# Antibody Fv mutations against a halobacterial output domain-containing protein

Target, a halobacterial output domain-containing protein from Halobacteriales: MYEYELDDDEPPSEGIPMVVAAVEDCSLTEMTQLGKRIDPDALNRLLEEAPDDEMRVRFRYSGYGVSVTCDEVRVDEAPADFP

Starting Fv, with VH and VL each numbered sequentially: VH: DVQLQESGPSLVKPSQTLSLTCSVTGDSISRGNWSWIRKFPGNRLEYMGFVISSGHVFYNPSLKSRISITRDTSKNQYYLDLNSVTTEDTATYYCANRQLSYWGQGTLVTVSA VL: DIVLTQSPATLSVTPGNSVSLSCRASQSVYRYLHWYQQKSHESPRLLIKYADKLASGIPSRFSGSGSGTDFTLSINSVETEDFGMYFCQQSFLGHSTFGGGTKLEIK

Backbone model:
């Protein structure tokens, strides 16, 4: 499991590909576009406008389970073959 | 407050390696994300690459075969090495945080025989 | 690479008047577009982040707008200290790129 603390004004959508690329040890240009998995503007608005810090969004990205809040991005091994 | 300062030679010969140091004060480089940018004659800016807090480095693909960014957290410094330079690498080199809200003063490096 | 095209290349203005500077991206960068000022013999200074967020310590006469491919930096009532170069920068996908700049000069 890998954790990355977001800066105050850093959009979560920018942090996610960067953290996953670090875990995979590859360049940002080799990453699948995040927009193919989730709308980056919608994700950012959801997390930045949530009434409290308890909003957490989870999804699969690049073979990993990604969990993101307004404060952090976590990258875990994706769950095996089920939703 | 975070401050960054570039240091290194102002003149490098073609085919040699351009090596620069960024000294950071006011924060630990191990907790931040740090970048190199250069400005060519004629006001063209180029983002060269950055290192994140884990130590992983992201490079501009056009430079990937020639560039290395490293850090020494005990000295609170990070470094740029650019191999096999040509006169086209003449530029003012800046260090900055990844979000580019803190910049060093810049250092002009001239590549000339 | 995402190409950022800034226009005009040079903008002449009398202090006290308002201006708008344009940055157009070759493909959508959503809201990941930032604006910088660079005066002679100085380092770049962040003005606007994420299209419309005013950076710390920047006067409120500066503002940004836009999303996707078309972005604008506006300066209301230009002051003499505002003359210099202005650059846009995108941080959306791949490596970051900069626009070619707009020179703001006294008319």
């Amino acid at each position: 499991m890998y954790e990355y603390e977001l800066d105050d004004d850093e959009p979560p959508s920018e942090g996610i590909p960067m953290v996953v690329a670090a875990v995979e040890d590859c360049s940002l240009t080799e990453m699948t576009q995040l927009g193919k998995r989730i709308d980056p503007d919608a994700l950012n608005r959801l997390l930045e406008e949530a009434p409290d810090d308890e909003m957490r969004v989870r999804f699969r990205y690049s073979g990993y389970g990604v969990s993101v809040t307004c404060d952090e991005v976590r990258v875990d091994e994706a769950p095996a073959d089920f939703p | 407050d975070v401050q960054l300062q570039e240091s290194g030679p102002s003149l490098v010969k073609p085919s040699q390696t351009l090596s620069l140091t960024c000294s950071v004060t006011g924060d630990s480089i191990s907790r931040g994300n740090w970048s190199w940018i250069r400005k060519f004659p004629g006001n063209r800016l180029e983002y060269m690459g950055f290192v994140i807090s884990s130590g992983h480095v992201f490079y501009n693909p056009s430079l990937k075969s020639r560039i290395s960014i490293t850090r020494d957290t005990s000295k609170n410094q990070y470094y740029l090495d650019l191999n096999s330079v040509t006169t086209e690498d003449t530029a003012t080199y800046y260090c900055a945080n990844r979000q580019l809200s803190y910049w060093g003063q810049g250092t002009l490096v001239t590549v000339s025989a | 690479d995402i190409v950022l095209t800034q226009s005009p290349a040079t903008l002449s203005v009398t202090p006290g008047n308002s201006v708008s500077l344009s940055c157009r991206a070759s493909q959508s960068v959503y809201r990941y577009l930032h604006w910088y000022q660079q005066k002679s013999h100085e380092s770049p200074r962040l003005l606007i982040k994420y299209a419309d967020k005013l950076a710390s310590g920047i006067p409120s006469r500066f503002s940004g707008s836009g999303s996707g491919t078309d972005f604008t930096l506006s300066i209301n009532s230009v002051e003499t200290e505002d003359f210099g170069m202005y650059f846009c920068q995108q941080s959306f996908l791949g490596h970051s790129t900069f626009g070619g700049g707009t020179k703001l000069e006294i008319k």

All structures and binding outcomes described here were computed, and none came from experiment.

## VH phenylalanine 50 to leucine, VL phenylalanine 92 to tyrosine

VH Phe50 in CDR-H2 packed against target Met18 and Leu28, while VL Phe92 in CDR-L3 only grazed target Pro40. Predicted affinity rose sharply over the starting Fv, and this design became the reference.

VL Tyr92 hydrogen-bonded to the backbone of target Gly35. VH Leu50 scarcely reached Met18, but VH Phe58 gained contact with target Ala22. The added hydroxyl may have anchored CDR-L3, although neither mutation was tested alone.

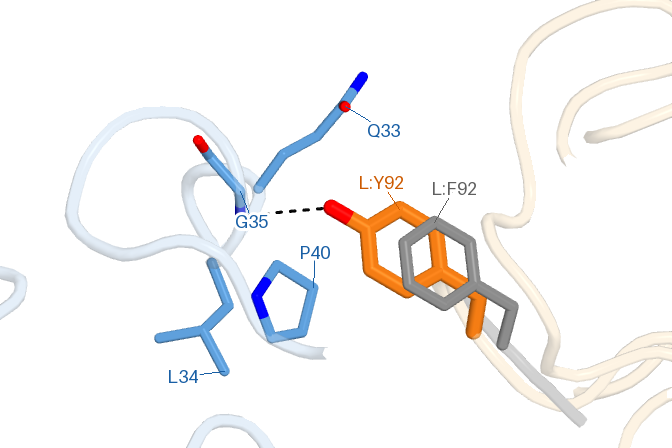
VL phenylalanine 92 to tyrosine near target Gln33, Gly35 and Pro40, with the old side chain gray, the new one orange and target residues blue. These views use one predicted model apiece and draw its polar contacts as dashes; some don't hold up in repeat predictions, and the text doesn't count them.

## VH arginine 98 to aspartate, VL tyrosine 50 to phenylalanine

VH Arg98 in CDR-H3 formed a salt bridge with target Glu10. VL Tyr50 in CDR-L2 lay against target Pro11 and hydrogen-bonded to Glu14. The design was far less likely to bind, by the model, than the reference.

It could not be placed reliably on the target. Facing an acidic patch with a carboxylate while removing a hydrogen-bond donor was a plausible cause.

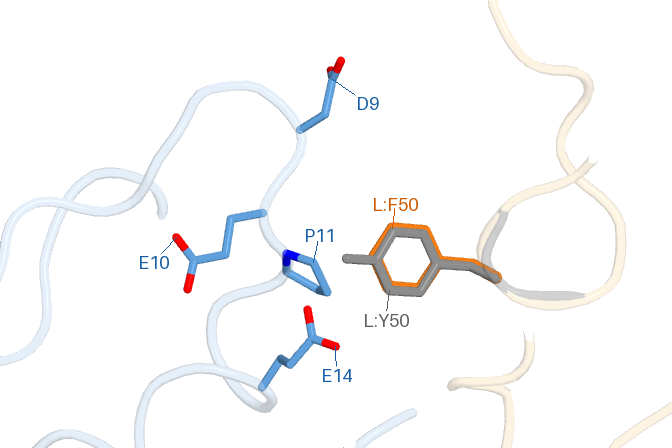
VL tyrosine 50 to phenylalanine, overlaid on the reference pose near target Pro11 and Glu14.

## VH arginine 31 to lysine, asparagine 33 to leucine and isoleucine 52 to leucine

In CDR-H1, VH Arg31 had no stable contact and VH Asn33 hydrogen-bonded to target Tyr4. VH Ile52 in CDR-H2 rested on target Met18. The predicted effect was negative, and the reference stood.

VH Lys31 stayed free, both leucines touched Met18, and VH Leu33 also packed on Tyr4. VH Gln99 gained a hydrogen bond to target Asp7, but those to Tyr4 and from VH Ser54 to target Tyr2 disappeared. Hydrophobic contact apparently did not replace them.

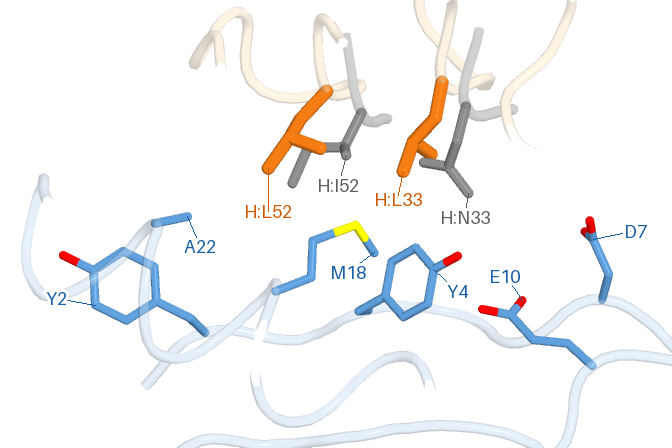
VH asparagine 33 and isoleucine 52 to leucine, near target Tyr2, Tyr4 and Met18.

## VH histidine 56 to leucine, VL tyrosine 92 to glycine and glycine 94 to glutamine

VH His56 in CDR-H2 contacted target Ala22. VL Tyr92 bonded to target Gly35, and VL Gly94 in CDR-L3 brushed target Leu28 and Thr29. Together the mutations were predicted to be very harmful.

No dependable complex emerged. Losing the tyrosine and relocating a glycine may have reshaped CDR-L3.

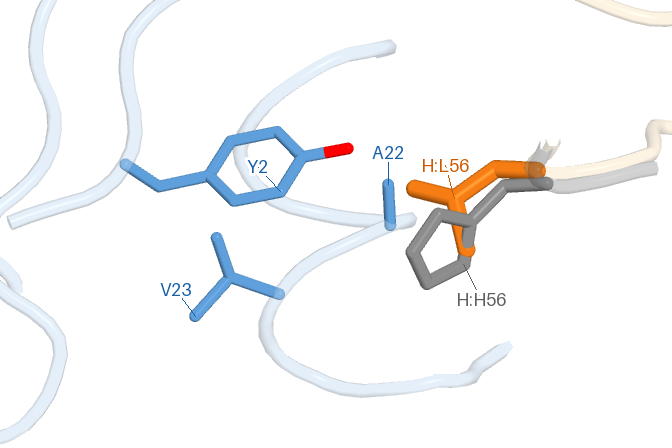
VH histidine 56 to leucine, overlaid on the reference pose near target Ala22.

## VH asparagine 33 to histidine, VL tyrosine 92 to phenylalanine

The original residues hydrogen-bonded to target Tyr4 and Gly35, respectively. This design was predicted to bind much more weakly than the reference.

VH His33 kept the Tyr4 bond, whereas VL Phe92 merely packed on target Pro40, and VL Tyr30 left target Asp41. This suggested that VL position 92 benefited from a polar group, though the histidine could also have contributed.

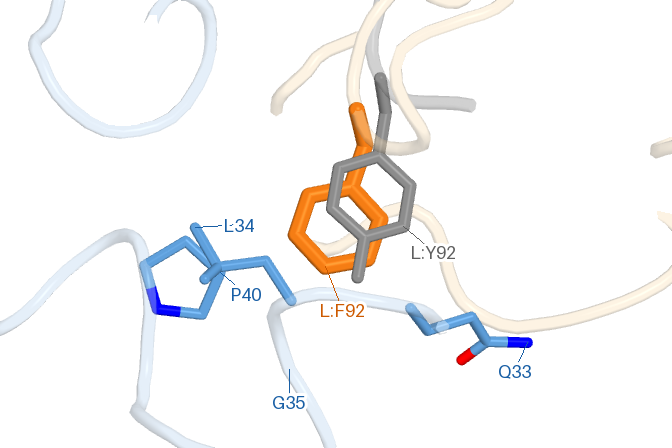
VL tyrosine 92 to phenylalanine, near target Gly35 and Pro40.

## VH histidine 56 to leucine and glutamine 99 to tyrosine

VH His56 touched target Ala22, and VH Gln99 in CDR-H3 skirted target Asp7, Asp9, Glu10 and Glu14. Predicted affinity fell steeply.

VH Leu56 still met Ala22, VH Tyr99 spread over target Asp9, Glu10, Pro11 and Glu14, and VL Arg31 gained a salt bridge to target Asp41. However, VH Ser54 lost target Tyr2 and VH Phe58 lost target Ala21. The large ring may have crowded the acidic patch and shifted CDR-H2.

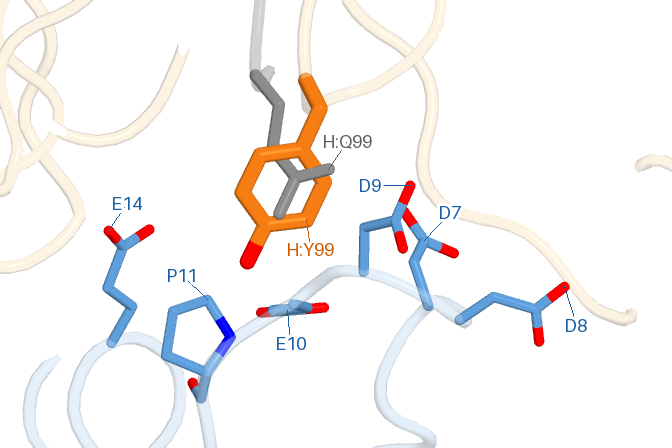
VH glutamine 99 to tyrosine, near target Asp9, Glu10, Pro11 and Glu14.

## VH isoleucine 52 to lysine, VL serine 91 and tyrosine 92 to histidine

VH Ile52 covered target Met18, while CDR-L3 residues VL Ser91 and Tyr92 hydrogen-bonded to target Glu14 and Gly35. The predicted effect was strongly negative.

The binding mode became uncertain. A charge beside Met18 and a bulky ring in place of the serine were both possible causes.

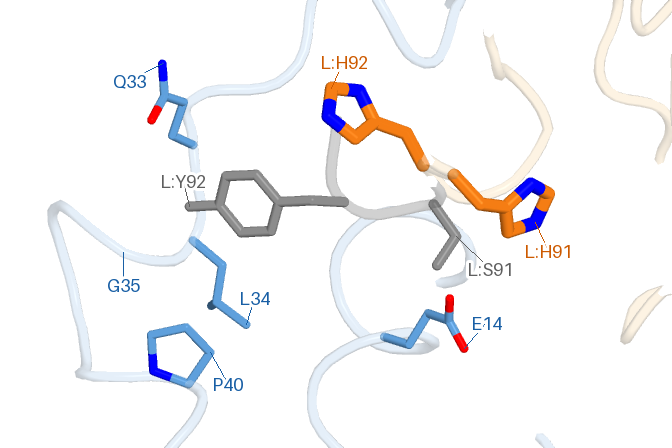
VL serine 91 and tyrosine 92 to histidine, overlaid on the reference pose near target Glu14 and Gly35.

## VH glutamine 99 to tyrosine, VL glycine 94 to methionine

VH Gln99 lay loosely by the target's acidic patch, and VL Gly94 by target Leu28 and Thr29. By the model, this design was much less likely to bind than the reference.

No convincing orientation was found, perhaps because both side chains outgrew the available space.

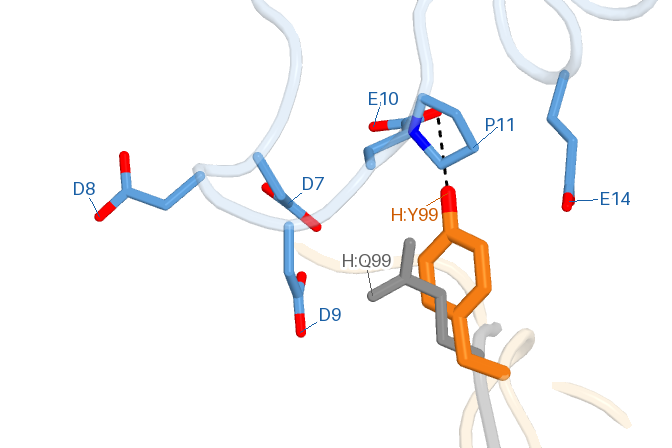
VH glutamine 99 to tyrosine, near target Asp7, Asp9, Glu10 and Glu14.

## VL tyrosine 30 to aspartate and glycine 94 to serine

VL Tyr30 in CDR-L1 packed against target Gly35, Pro40 and Asp41, and VL Gly94 hardly touched target Leu28. Predicted affinity dropped far below that of the reference.

VL Asp30 made no lasting contact, probably being too short and repelled by Asp41. VL Ser94 reached Leu28, but VH Phe58 lost that residue and VH Pro61 lost target Thr29.

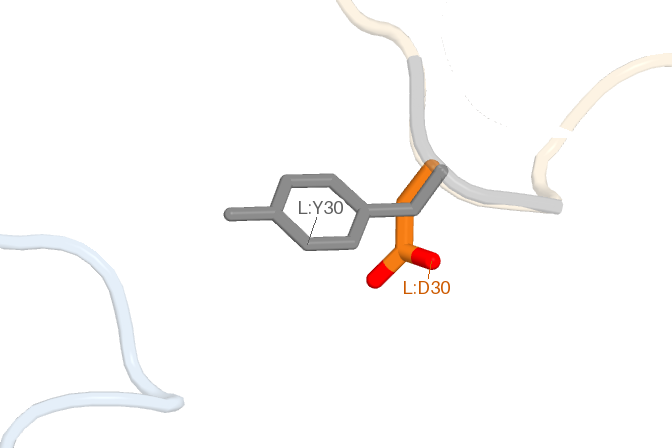
VL tyrosine 30 to aspartate, with the earlier binder overlaid on the new pose and no target residue close enough to draw.

## VH histidine 56 to methionine, VL glycine 94 to valine

VH His56 rested on target Ala22, while VL Gly94 sat lightly by target Leu28 and Thr29. The pair was predicted to be harmful.

VH Met56 added target Asp25, and VL Val94 packed on target Pro17, Met18 and Leu28. These gains did not explain the decline; the loop may have needed glycine's backbone freedom.

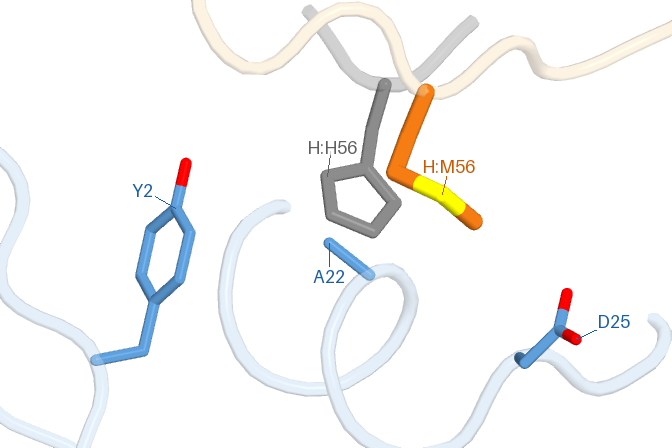
VH histidine 56 to methionine, near target Ala22 and Asp25.

## VH asparagine 33 to glutamine, VL tyrosine 92 to glycine

VH Asn33 bonded to target Tyr4, and VL Tyr92 to target Gly35. Binding was predicted to be far weaker than for the reference.

VH Gln33 only packed on Tyr4, VL Gly92 had no persistent contact, and VH Ser54 left target Tyr2. Losing polar anchors on both chains probably accounted for the result.

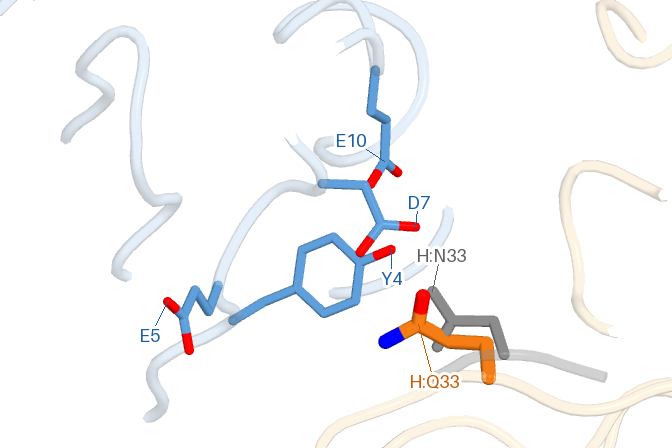
VH asparagine 33 to glutamine, near target Tyr4.

## VH asparagine 33 to lysine, VL lysine 53 to asparagine

VH Asn33 hydrogen-bonded to target Tyr4, and VL Lys53 in CDR-L2 just reached target Glu48. Predicted affinity fell, leaving the reference unchanged.

VH Lys33 formed salt bridges with target Asp7 and Glu10 and bonded to the Glu5 backbone, while VL Asn53 stayed unengaged. The Tyr4 bond disappeared, VH Ile52 left target Met18, and VL Lys49 lost its salt bridge to target Asp9. The new charge pairs seemingly failed to offset this rearrangement.

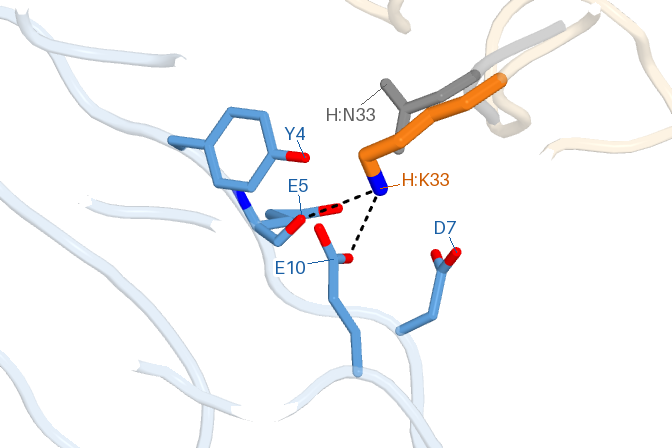
VH asparagine 33 to lysine, near target Tyr4, Glu5, Asp7 and Glu10.

## VL tyrosine 32 to leucine and tyrosine 92 to aspartate

VL Tyr32 in CDR-L1 packed on target Pro11, Glu14 and Pro40 and hydrogen-bonded to Ser13 and Asn44. VL Tyr92 bonded to target Gly35. The design was predicted to bind more tightly and became the reference.

VL Leu32 retained only Pro40, and VL Asp92 hydrogen-bonded to target Gln33. VL Tyr30 took over the Gly35 bond, while the backbones of VL Ser28 and Arg31 bonded to target Gln33 and Asp41, respectively. The smaller side chains may have let CDR-L1 settle closer.

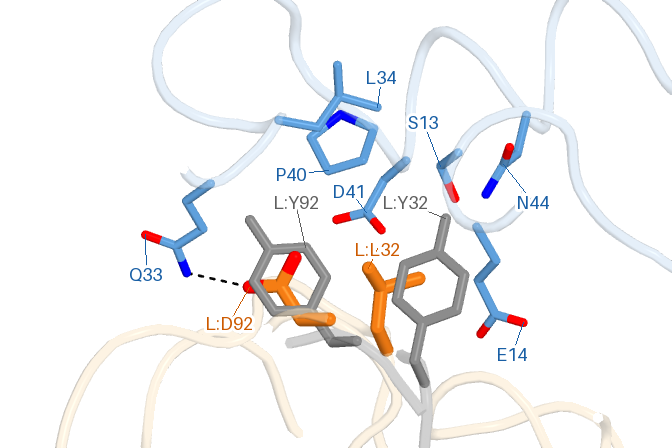
VL tyrosine 32 to leucine and tyrosine 92 to aspartate, near target Ser13, Gln33, Pro40 and Asn44.

## VL glutamine 27 to serine, leucine 93 to valine and histidine 95 to tyrosine

VL Gln27 in CDR-L1 grazed target Gln33. In CDR-L3, VL Leu93 packed on that glutamine and VL His95 brushed target Leu28 and Thr29. The predicted effect was positive, and all three mutations were carried forward.

VL Ser27 was disengaged, VL Val93 preserved the Gln33 contact, and VL Tyr95 packed on Leu28 and Thr29. The larger ring was the likeliest contributor, although it was not tested separately.

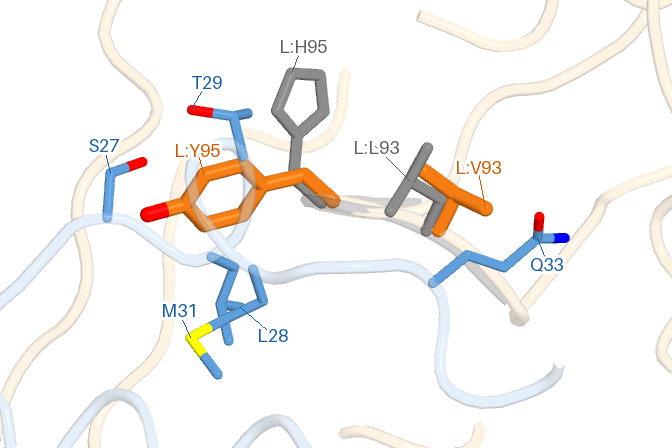
VL histidine 95 to tyrosine and leucine 93 to valine, near target Leu28, Thr29 and Gln33.

## VL arginine 31 to histidine and tyrosine 95 to isoleucine

VL Arg31 contacted target Asp41 through packing and a backbone hydrogen bond, and VL Tyr95 covered target Leu28 and Thr29. Predicted affinity declined, so the reference was retained.

VL His31 added a side-chain bond to Asp41, but VL Ile95 barely reached Leu28 and Thr29. VL Leu32 also lost target Pro40, and VH Arg98 lost its bond to the target Glu14 backbone. Isoleucine was probably too short to replace the ring.

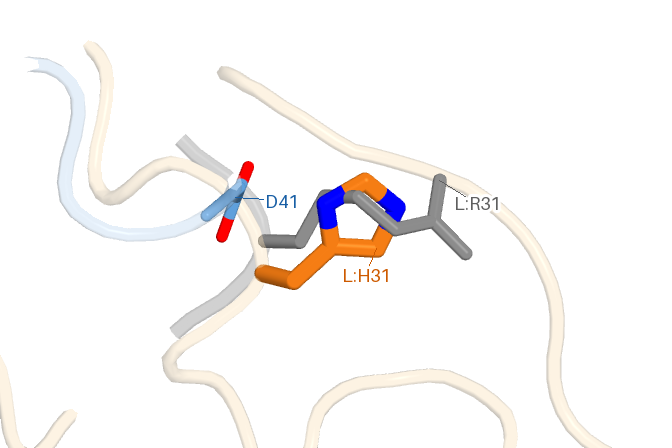
VL arginine 31 to histidine, beside target Asp41.

## Final design

The best design carried VH Leu50 with VL Ser27, Leu32, Asp92, Val93 and Tyr95. Its interface was modelled with confidence, and it was predicted to bind much more tightly than the starting Fv.

Final sequence: VH: DVQLQESGPSLVKPSQTLSLTCSVTGDSISRGNWSWIRKFPGNRLEYMGLVISSGHVFYNPSLKSRISITRDTSKNQYYLDLNSVTTEDTATYYCANRQLSYWGQGTLVTVSA VL: DIVLTQSPATLSVTPGNSVSLSCRASSSVYRLLHWYQQKSHESPRLLIKYADKLASGIPSRFSGSGSGTDFTLSINSVETEDFGMYFCQQSDVGYSTFGGGTKLEIK

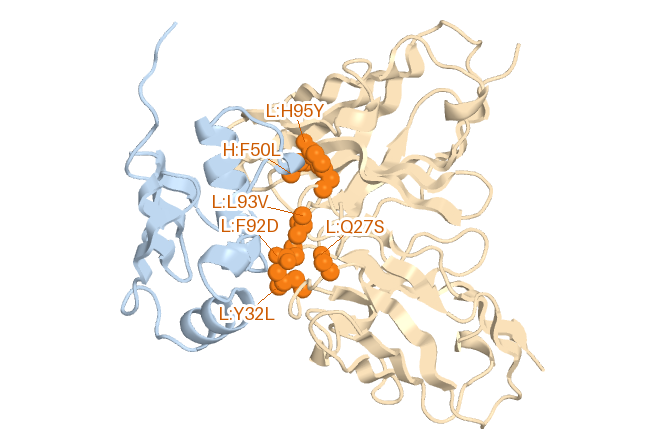
The final complex, with the target pale blue, the binder pale orange and side chains differing from the start as orange spheres.

## What the predictions favored

The predictions favored a cation and hydrogen-bonding groups facing target Glu10 and Glu14, supplied by VH Arg98 and Gln99 and VL Tyr50 and Ser91. Hydrophobic VH Ile52 and Phe58 suited the surface around target Met18, and aromatic VL Tyr95 suited Leu28 and Thr29. Small polar VH Asn33 and Ser54 held target Tyr4 and Tyr2. Around target Gln33, Gly35 and Pro40, the preferred combination was aromatic VL Tyr30, aliphatic VL Leu32 and hydrogen-bonding VL Asp92.

Disfavored designs put aspartate at VH 98 or VL 30, tyrosine at VH 99 or glycine at VL 92, or replaced VH Asn33, VH His56 or VL Gly94. Because mutations always came in groups, these preferences remained inferences, and added contacts alone did not reliably raise predicted affinity.